Q: The target is a hemerythrin-like domain-containing protein from Archangiaceae: MGPFEMLSGKQRELLACFEALAPGEDGLPPPGRVEEMLEELWLHVRLTERHLQPLVVRVEGQARALQEAEVLLAMHELMAELEWFPRGSLEWQVRLMALEDAALAHVRSLELQLFPRFAEALDAREQSDLVRGVAATREELWMEMRRSQSVFRALDQTDSCLI

The starting binder is an antibody Fv: VH: EVQLVQSGAEVKKPGSSVKVSCKASGGIFIYYSLSWVRQAPGQGLEWMGVISPLYGITDYAQKFQGRVTITADESTSTAYMELSSLRSEDTAVYYCARAEKTDDGPYIDYWGQGTLVTVSS VL: NFMLTQPHSVSESPGKTVTISCTRSSGSIGSFPVQWYQQRPGSAPTTVIYRNNERPSGVPDRFSGSIDSSSNSASLTISGLKTEDEADYYCQSILSSRPTRVFGGGTKLTVL

This is the structural model for those sequences.
Amino acid sequence: MGPFEMLSGKQRELLACFEALAPGEDGLPPPGRVEEMLEELWLHVRLTERHLQPLVVRVEGQARALQEAEVLLAMHELMAELEWFPRGSLEWQVRLMALEDAALAHVRSLELQLFPRFAEALDAREQSDLVRGVAATREELWMEMRRSQSVFRALDQTDSCLI
Amino acid sequence: EVQLVQSGAEVKKPGSSVKVSCKASGGIFIYYSLSWVRQAPGQGLEWMGVISPLYGITDYAQKFQGRVTITADESTSTAYMELSSLRSEDTAVYYCARAEKTDDGPYIDYWGQGTLVTVSS
Amino acid sequence: NFMLTQPHSVSESPGKTVTISCTRSSGSIGSFPVQWYQQRPGSAPTTVIYRNNERPSGVPDRFSGSIDSSSNSASLTISGLKTEDEADYYCQSILSSRPTRVFGGGTKLTVL
């Protein structure tokens, strides 16, 4: 399986996290589902910054790379703001919706515009190296995240909202 | 238990900069935002800004925009606040503060011990 | 921007009840949760009320918080006053468009 088929599969899992944010009894997504979505999205953005942004520079040039970096930054800003505004406030809900929209647009841009160009530009060794690099970075980031977690998050072993 | 331990008191001259550290232990550093709040002698609490260490995102109160820089080092669980172009009005105790998440949502329950910064010629 | 206005000082006898007000100058007090902090002399603040009326673990139930939409204010109520309650009290809320925290000016509680 090539790296871009693997990444597209992981992006399906990420989008499923957003679908799992169905409102609970208070009309809001369950806090645990929002946290799971935020963890998966953070991993995705960090992997994109580390492994895909260099490819955007190489294949599409600096102007497109800056455009994509701005999208990643906007998602980070929305994720941080969800920590700063009270759950259930209008500001929180608007930002959750904006984050969902940004993540969907980002995934579509990767799959429809960038991955085909990356697949043409990388040879078989480079694609194999990318697969290993992404897997290693994901493990590193997961371990970093767990070193910082409190006891109440110590049992969260899932990478996915697909339960 | 969560502890926030700040660097020691400093005496600074007008026009210089100060960098105060806040080391978190006994809890989740990377998943919670850290705020900086100051208190001038005989005055109330004044919010300066916030960082989300996980995302590397900051927001600053308008009054301090351009003079304050808040950073975090995830590997040492330490946040930093740097205030530049110091004036005598910046003499204050500087606190870091962190929210604790509960089943009912986040609230602030952890404050550092405070760092006195004195700006005098 | 908005302000949170508190009385400068309040006093009351041990065993009595005191209420400290926190009035928001613009925007609805009910749109964002209000926190209350206690600060004893020489000490860092501690949280006594969050989310309008919730108490952190370890805060006595004689501390309570409320919201009054008609006066656009929050209140901290301390019943059964003890001398150890003598402190400065601050309310806090946030701006509607940014995560900037705004504190009230503080209220000095004296227990006589």
């Amino acid at each position: 399986m090539g790296p871009f088929e693997m990444l597209s599969g992981k992006q399906r899992e990420l989008l499923a996290c957003f679908e799992a944010l169905a409102p609970g009894e208070d009309g809001l997504p369950p806090p645990g589902r929002v946290e799971e979505m935020l963890e998966e999205l953070w991993l995705h953005v960090r992997l994109t910054e580390r492994h895909l942004q260099p490819l955007v520079v190489r294949v599409e040039g600096q102007a497109r790379a800056l455009q994509e970096a701005e999208v990643l930054l906007a998602m980070h800003e929305l994720m941080a703001e969800l920590e700063w505004f009270p759950r259930g406030s209008l500001e929180w809900q608007v930002r959750l919706m904006a984050l969902e929209d940004a993540a969907l647009a980002h995934v579509r841009s990767l799959e429809l515009q960038l991955f085909p160009r990356f697949a043409e530009a990388l040879d078989a060794r480079e694609q194999s190296d990318l697969v290993r690099g992404v897997a290693a970075t994901r493990e590193e980031l997961w371990m970093e995240m767990r070193r910082s977690q409190s006891v109440f998050r110590a049992l969260d072993q899932t990478d996915s909202c697909l339960i | 238990e969560v502890q926030l331990v700040q660097s020691g008191a400093e005496v600074k001259k007008p026009g210089s900069s100060v960098k105060v550290s806040c080391k978190a232990s006994g809890g989740i550093f990377i998943y919670y935002s850290l705020s900086w709040v100051r208190q001038a002698p005989g005055q109330g609490l004044e919010w300066m800004g916030v960082i989300s260490p996980l995302y590397g995102i900051t927001d600053y109160a308008q009054k301090f925009q351009g003079r304050v820089t808040i950073t975090a080092d995830e590997s040492t669980s330490t946040a930093y606040m740097e205030l530049s172009s110091l004036r005598s009005e910046d003499t204050a105790v500087y606190y870091c503060a962190r929210a604790e998440k509960t089943d009912d949502g986040p609230y602030i329950d952890y404050w550092g011990q405070g760092t006195l910064v004195t700006v005098s010629s | 921007n908005f302000m949170l206005t508190q009385p400068h000082s309040v006093s009351e006898s041990p065993g009595k009840t005191v209420t400290i007000s926190c009035t928001r100058s613009s925007g609805s007090i009910g749109s964002f949760p209000v926190q209350w902090y206690q600060q004893r002399p020489g000490s860092a603040p501690t949280t006594v009320i969050y989310r309008n009326n919730e108490r952190p673990s370890g805060v006595p139930d004689r501390f309570s918080g409320s919201i009054d939409s008609s006066s656009n204010s929050a209140s901290l109520t301390i019943s059964g006053l003890k001398t150890e309650d003598e402190a400065d009290y601050y309310c806090q809320s946030i701006l509607s468009s940014r995560p900037t925290r705004v504190f009230g000016g503080g209220t000095k509680l004296t227990v006589l």

Where do they meet?

A: Mainly on the target's helices, at Trp42, His76 to Trp84 and around Ser148, and on its loop at Phe85 and Pro86. Binder residues carry H: for the heavy chain or L: for the light, target residues have no prefix, and numbering is sequential along each chain. All structures and outcomes here are computed predictions rather than measurements.

Q: L:Pro99 in CDR-L3 rests against Trp84 and Phe85. Does L:P99M reduce affinity?

A: Yes, predicted affinity falls sharply, and no reliable pose emerges. Proline's ring may hold the loop in a shape that flexible methionine cannot.

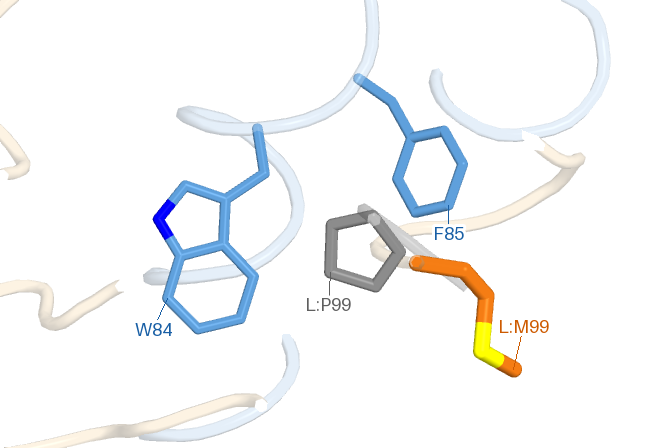
L:P99M is overlaid on the earlier pose beside Trp84 and Phe85, with the old side chain gray, the new one orange and target residues blue. Here and below, any dashes link polar atoms that lie close in one sampled model; the text follows the consensus of the predictions, so the two can differ.

Q: H:Tyr55 in CDR-H2 touches Trp42, His76, Met79, Ala80 and Glu83, with a backbone hydrogen bond to His76. Is H:Y55F beneficial?

A: No, it is predicted to be very detrimental, leaving the binder's placement uncertain. Only the hydroxyl is removed, which suggests that this polar tip matters.

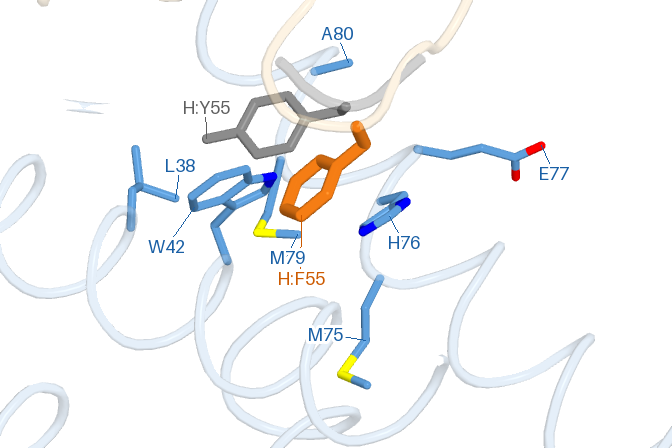
H:Y55F is overlaid on the earlier pose near Trp42, His76, Met79 and Ala80.

Q: True or false: H:Y55N, replacing that same tyrosine, strengthens binding.

A: False; modelled binding gets much weaker, without a dependable pose. Asparagine is polar but probably too short to fill the ring's place.

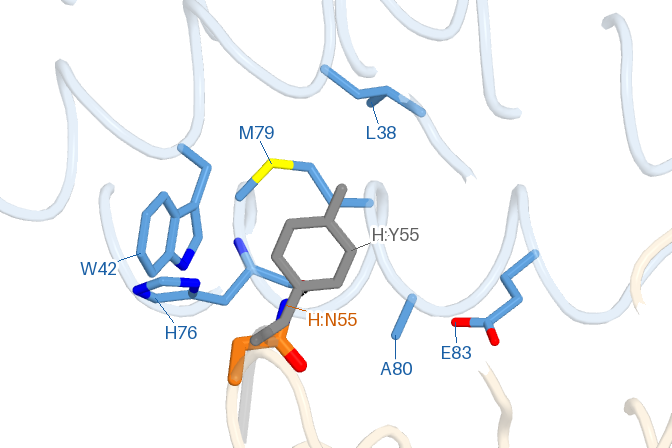
H:Y55N is shown with Trp42, His76, Met79 and Glu83.

Q: L:Arg101 in CDR-L3 only grazes Trp84. Which way does L:R101M shift affinity?

A: Steeply upward in the prediction, making this the running best. Methionine lies against Trp84, whose broad ring probably prefers a nonpolar neighbour to a charged one. The pose shifts: L:Ile94 also reaches Trp84, H:Glu74 forms a salt bridge with Arg46, and H:Asp103 bonds backbone to backbone with Arg87, while H:Ser33 and H:Ser52 release Trp84.

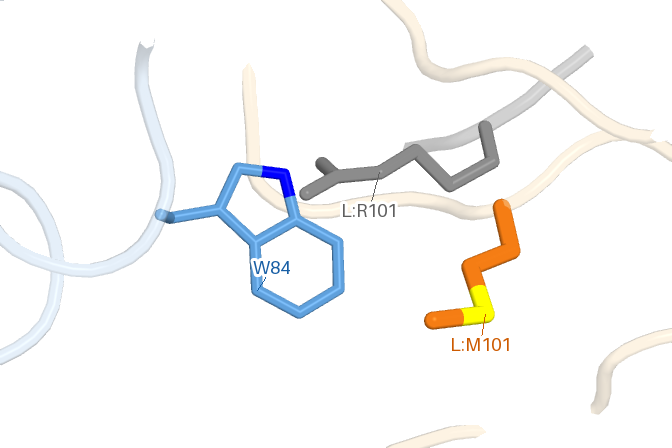
L:R101M is shown beside Trp84.

Q: H:Gly105 in CDR-H3 lightly brushes Glu83, Trp84 and Pro86. Would H:G105R beat the running best?

A: Probably not; it is predicted to fall far short, with no settled placement. There may be no room for arginine, or the loop may need glycine's flexibility.

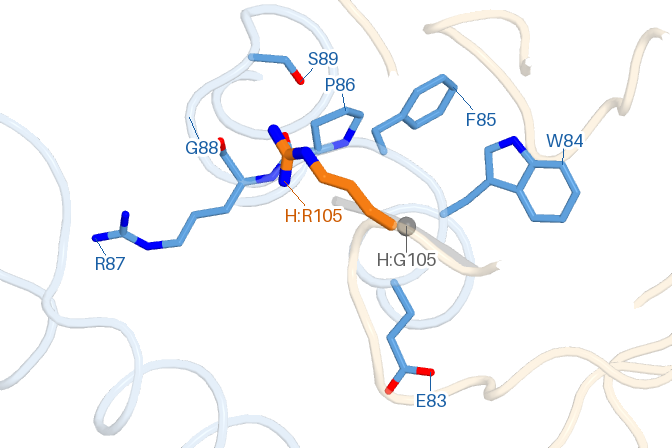
H:G105R is overlaid on the earlier pose near Glu83, Trp84, Pro86 and Arg87.

Q: L:Pro99 now leans on Trp84. Does L:P99R reduce affinity?

A: Yes, computed affinity drops heavily and the pose becomes uncertain. With methionine also failing here, proline's compact, rigid shape seems to matter.

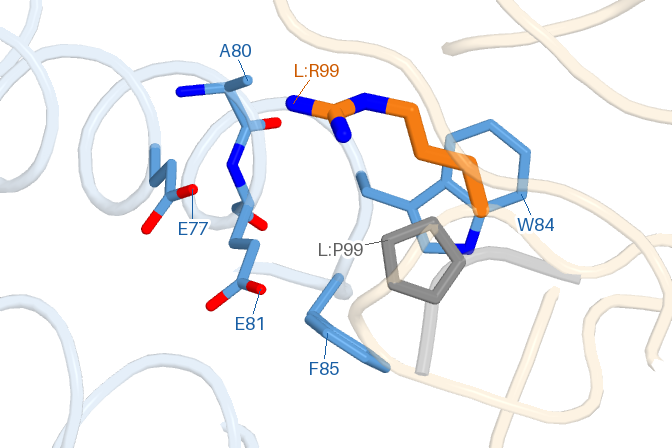
L:P99R is overlaid on the earlier pose near Glu81, Trp84 and Phe85.

Q: H:Ile30 in CDR-H1 contacts Trp42 and Glu144. Can H:I30Y be regarded as beneficial?

A: No, it is predicted to be detrimental. Tyrosine meets Trp42 and Arg46, but the binder shifts, and L:Ile94 and L:Met101 leave Trp84. That loss may outweigh new contacts with Ser150 and Phe152.

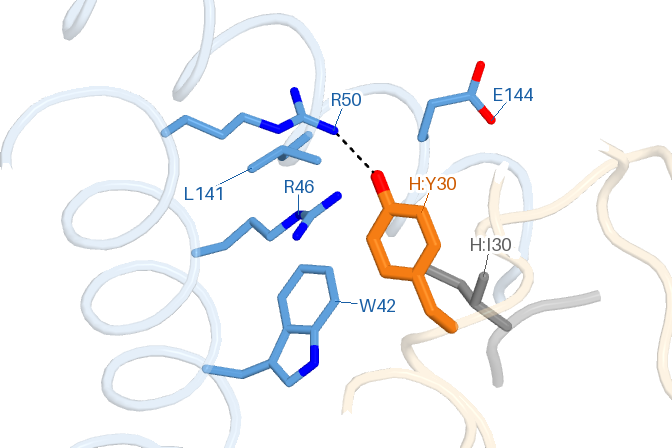
H:I30Y is shown with Trp42, Arg46 and Glu144.

Q: L:Arg98 in CDR-L3 skims Trp84 and Phe85. True or false: L:R98M strengthens binding.

A: False; predicted binding is far weaker. Methionine just brushes Phe85, and the pose moves, again parting L:Ile94 and L:Met101 from Trp84. The arginine may support that packing indirectly.

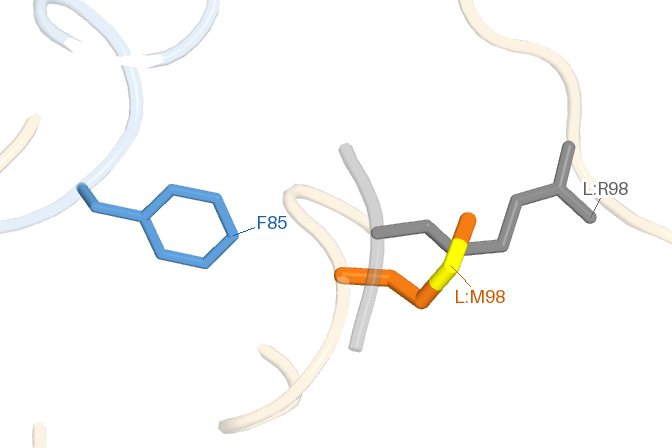
L:R98M is shown beside Phe85.

Q: H:Ile57 in CDR-H2 sits against His76, Glu77 and Ala80. Which way does H:I57V move affinity?

A: Neither way; expected affinity is about unchanged, so isoleucine stays. The smaller valine loses Ala80 but keeps His76 and Glu77, which apparently suffices. The H:Glu74 salt bridge to Arg46 also disappears, at no evident cost.

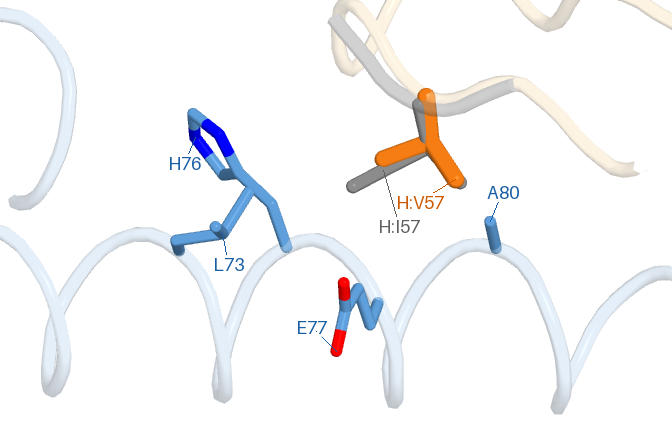
H:I57V is shown with Leu73, His76, Glu77 and Ala80.

Q: H:Ser52 in CDR-H2 now has no consistent contact with the target. Would H:S52F beat the running best?

A: Most likely, yes; predicted binding improves, and the replacement is carried forward with L:R101M. Phenylalanine settles against Ala80 and Trp84, plausibly covering nonpolar surface that serine leaves open. Elsewhere, L:Ser96 gains contact with Glu91 and L:Phe32 loses Phe85.

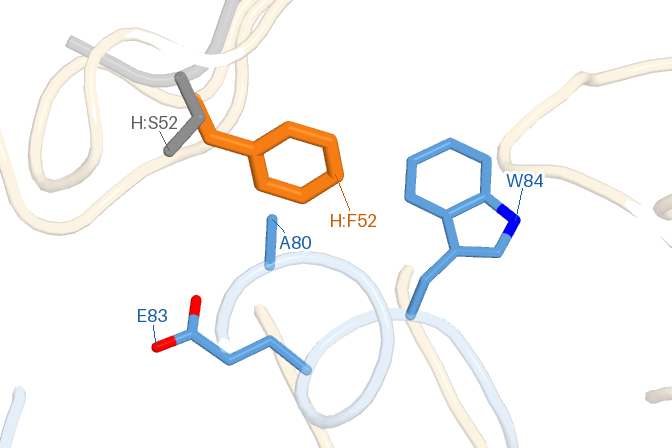
H:S52F is shown with Ala80, Glu83 and Trp84.

Q: H:Gly56 in CDR-H2 makes no lasting target contact. Does H:G56E reduce affinity?

A: No, modelled affinity seems steady, and glycine stays. Glutamate forms a salt bridge with Arg46, but the cost of drawing charges out of water may cancel the gain.

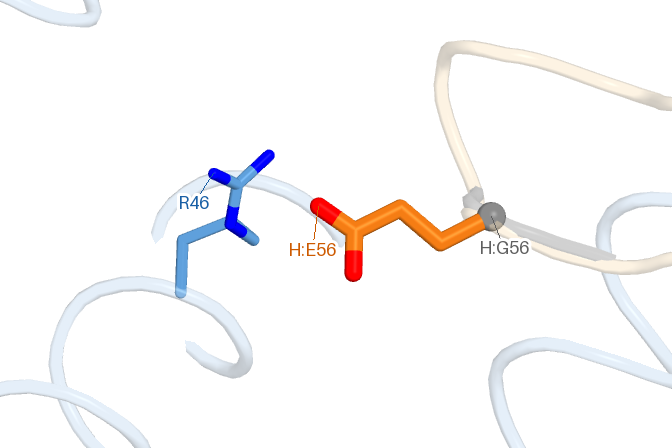
H:G56E is shown beside Arg46.

Q: In the running best, H:Ile30 rests on Glu144. Is H:I30R beneficial?

A: No, it is predicted to be inconsequential and is not kept. Arginine only grazes Glu144 and Ser148, forming no salt bridge. Unlike tyrosine, it may be flexible enough to fit without moving the binder.

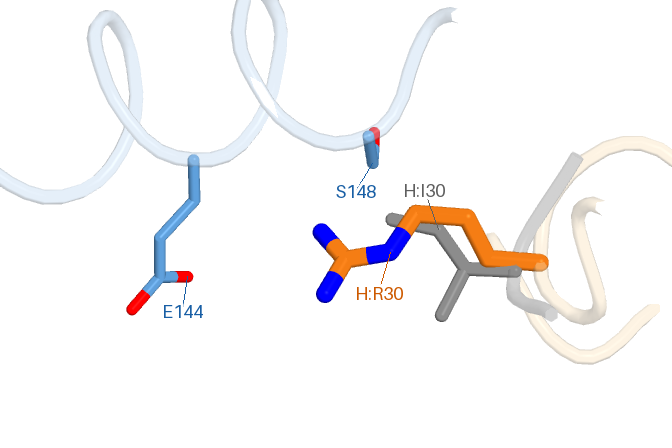
H:I30R is shown with Glu144 and Ser148.

Q: L:Thr100 in CDR-L3 has only glancing contact with Trp84. True or false: L:T100G strengthens binding.

A: True, computed binding improves, and this variant becomes the running best. Glycine's contact with Trp84 is just as marginal. L:Phe32 regains Phe85, while H:Asp59 comes near the like-charged Glu81. These contacts hardly explain the gain; perhaps glycine lets the loop relax between L:Pro99 and L:Met101.

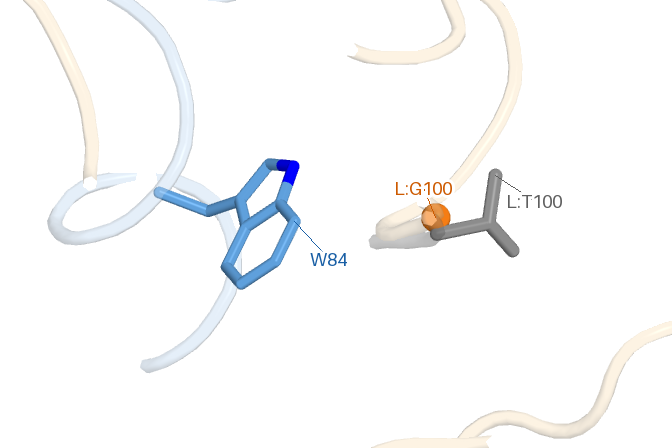
L:T100G is shown beside Trp84.

Q: H:Tyr55 retains its starting contacts and now also hydrogen-bonds to Glu83. Which way does H:Y55K shift affinity?

A: Far downward in the prediction, so tyrosine stays. Lysine touches Met79 and forms a salt bridge with Glu83, but H:Lys101 loses its own bridge to that residue. Trading one bridge for another probably cannot repay the lost packing against Trp42, His76 and Ala80.

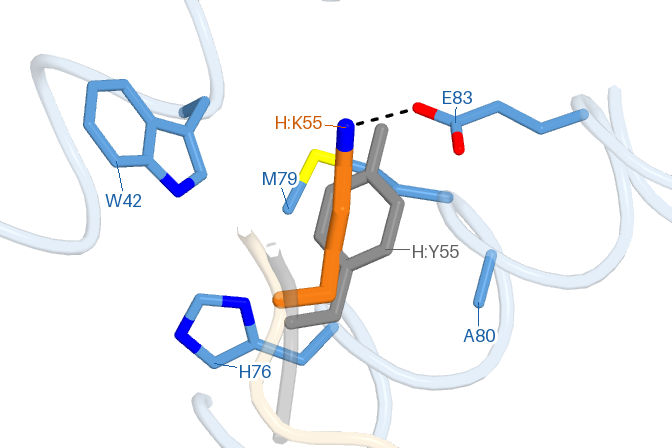
H:Y55K is shown with Trp42, His76, Met79, Ala80 and Glu83.

Q: Which variant is best overall?

A: The one combining L:R101M, H:S52F and L:T100G, which is predicted to bind far better than the start and has a confidently modelled interface. Its sequence is: VH: EVQLVQSGAEVKKPGSSVKVSCKASGGIFIYYSLSWVRQAPGQGLEWMGVIFPLYGITDYAQKFQGRVTITADESTSTAYMELSSLRSEDTAVYYCARAEKTDDGPYIDYWGQGTLVTVSS VL: NFMLTQPHSVSESPGKTVTISCTRSSGSIGSFPVQWYQQRPGSAPTTVIYRNNERPSGVPDRFSGSIDSSSNSASLTISGLKTEDEADYYCQSILSSRPGMVFGGGTKLTVL

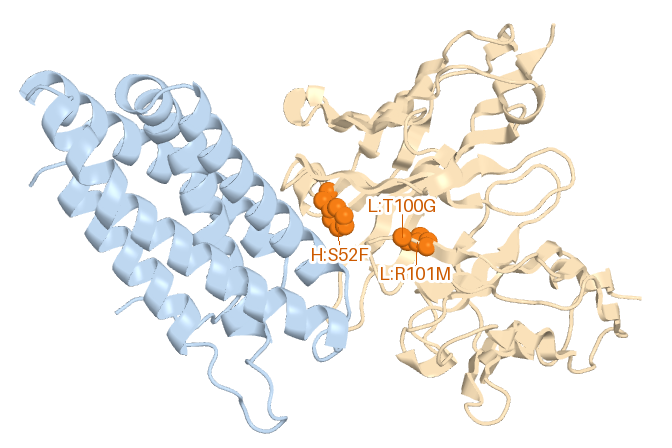
The whole final complex shows the target in pale blue and the binder in pale orange, with side chains that differ from the start as orange spheres.

Q: What does this target want from a binder?

A: The predictions favor nonpolar packing around Trp84, from an aromatic ring at H:52, methionine at L:101 and proline at L:99, with glycine at L:100. They also favor tyrosine at H:55, between Trp42 and the helix carrying His76 and Glu83, where phenylalanine, asparagine and lysine all fare far worse.

H:57 tolerates valine, and added charges at H:30 or H:56 bring no expected gain. The changes to avoid are long side chains at L:99, arginine in place of H:Gly105, and replacements such as H:I30Y and L:R98M that, as modelled, draw CDR-L3 side chains away from Trp84.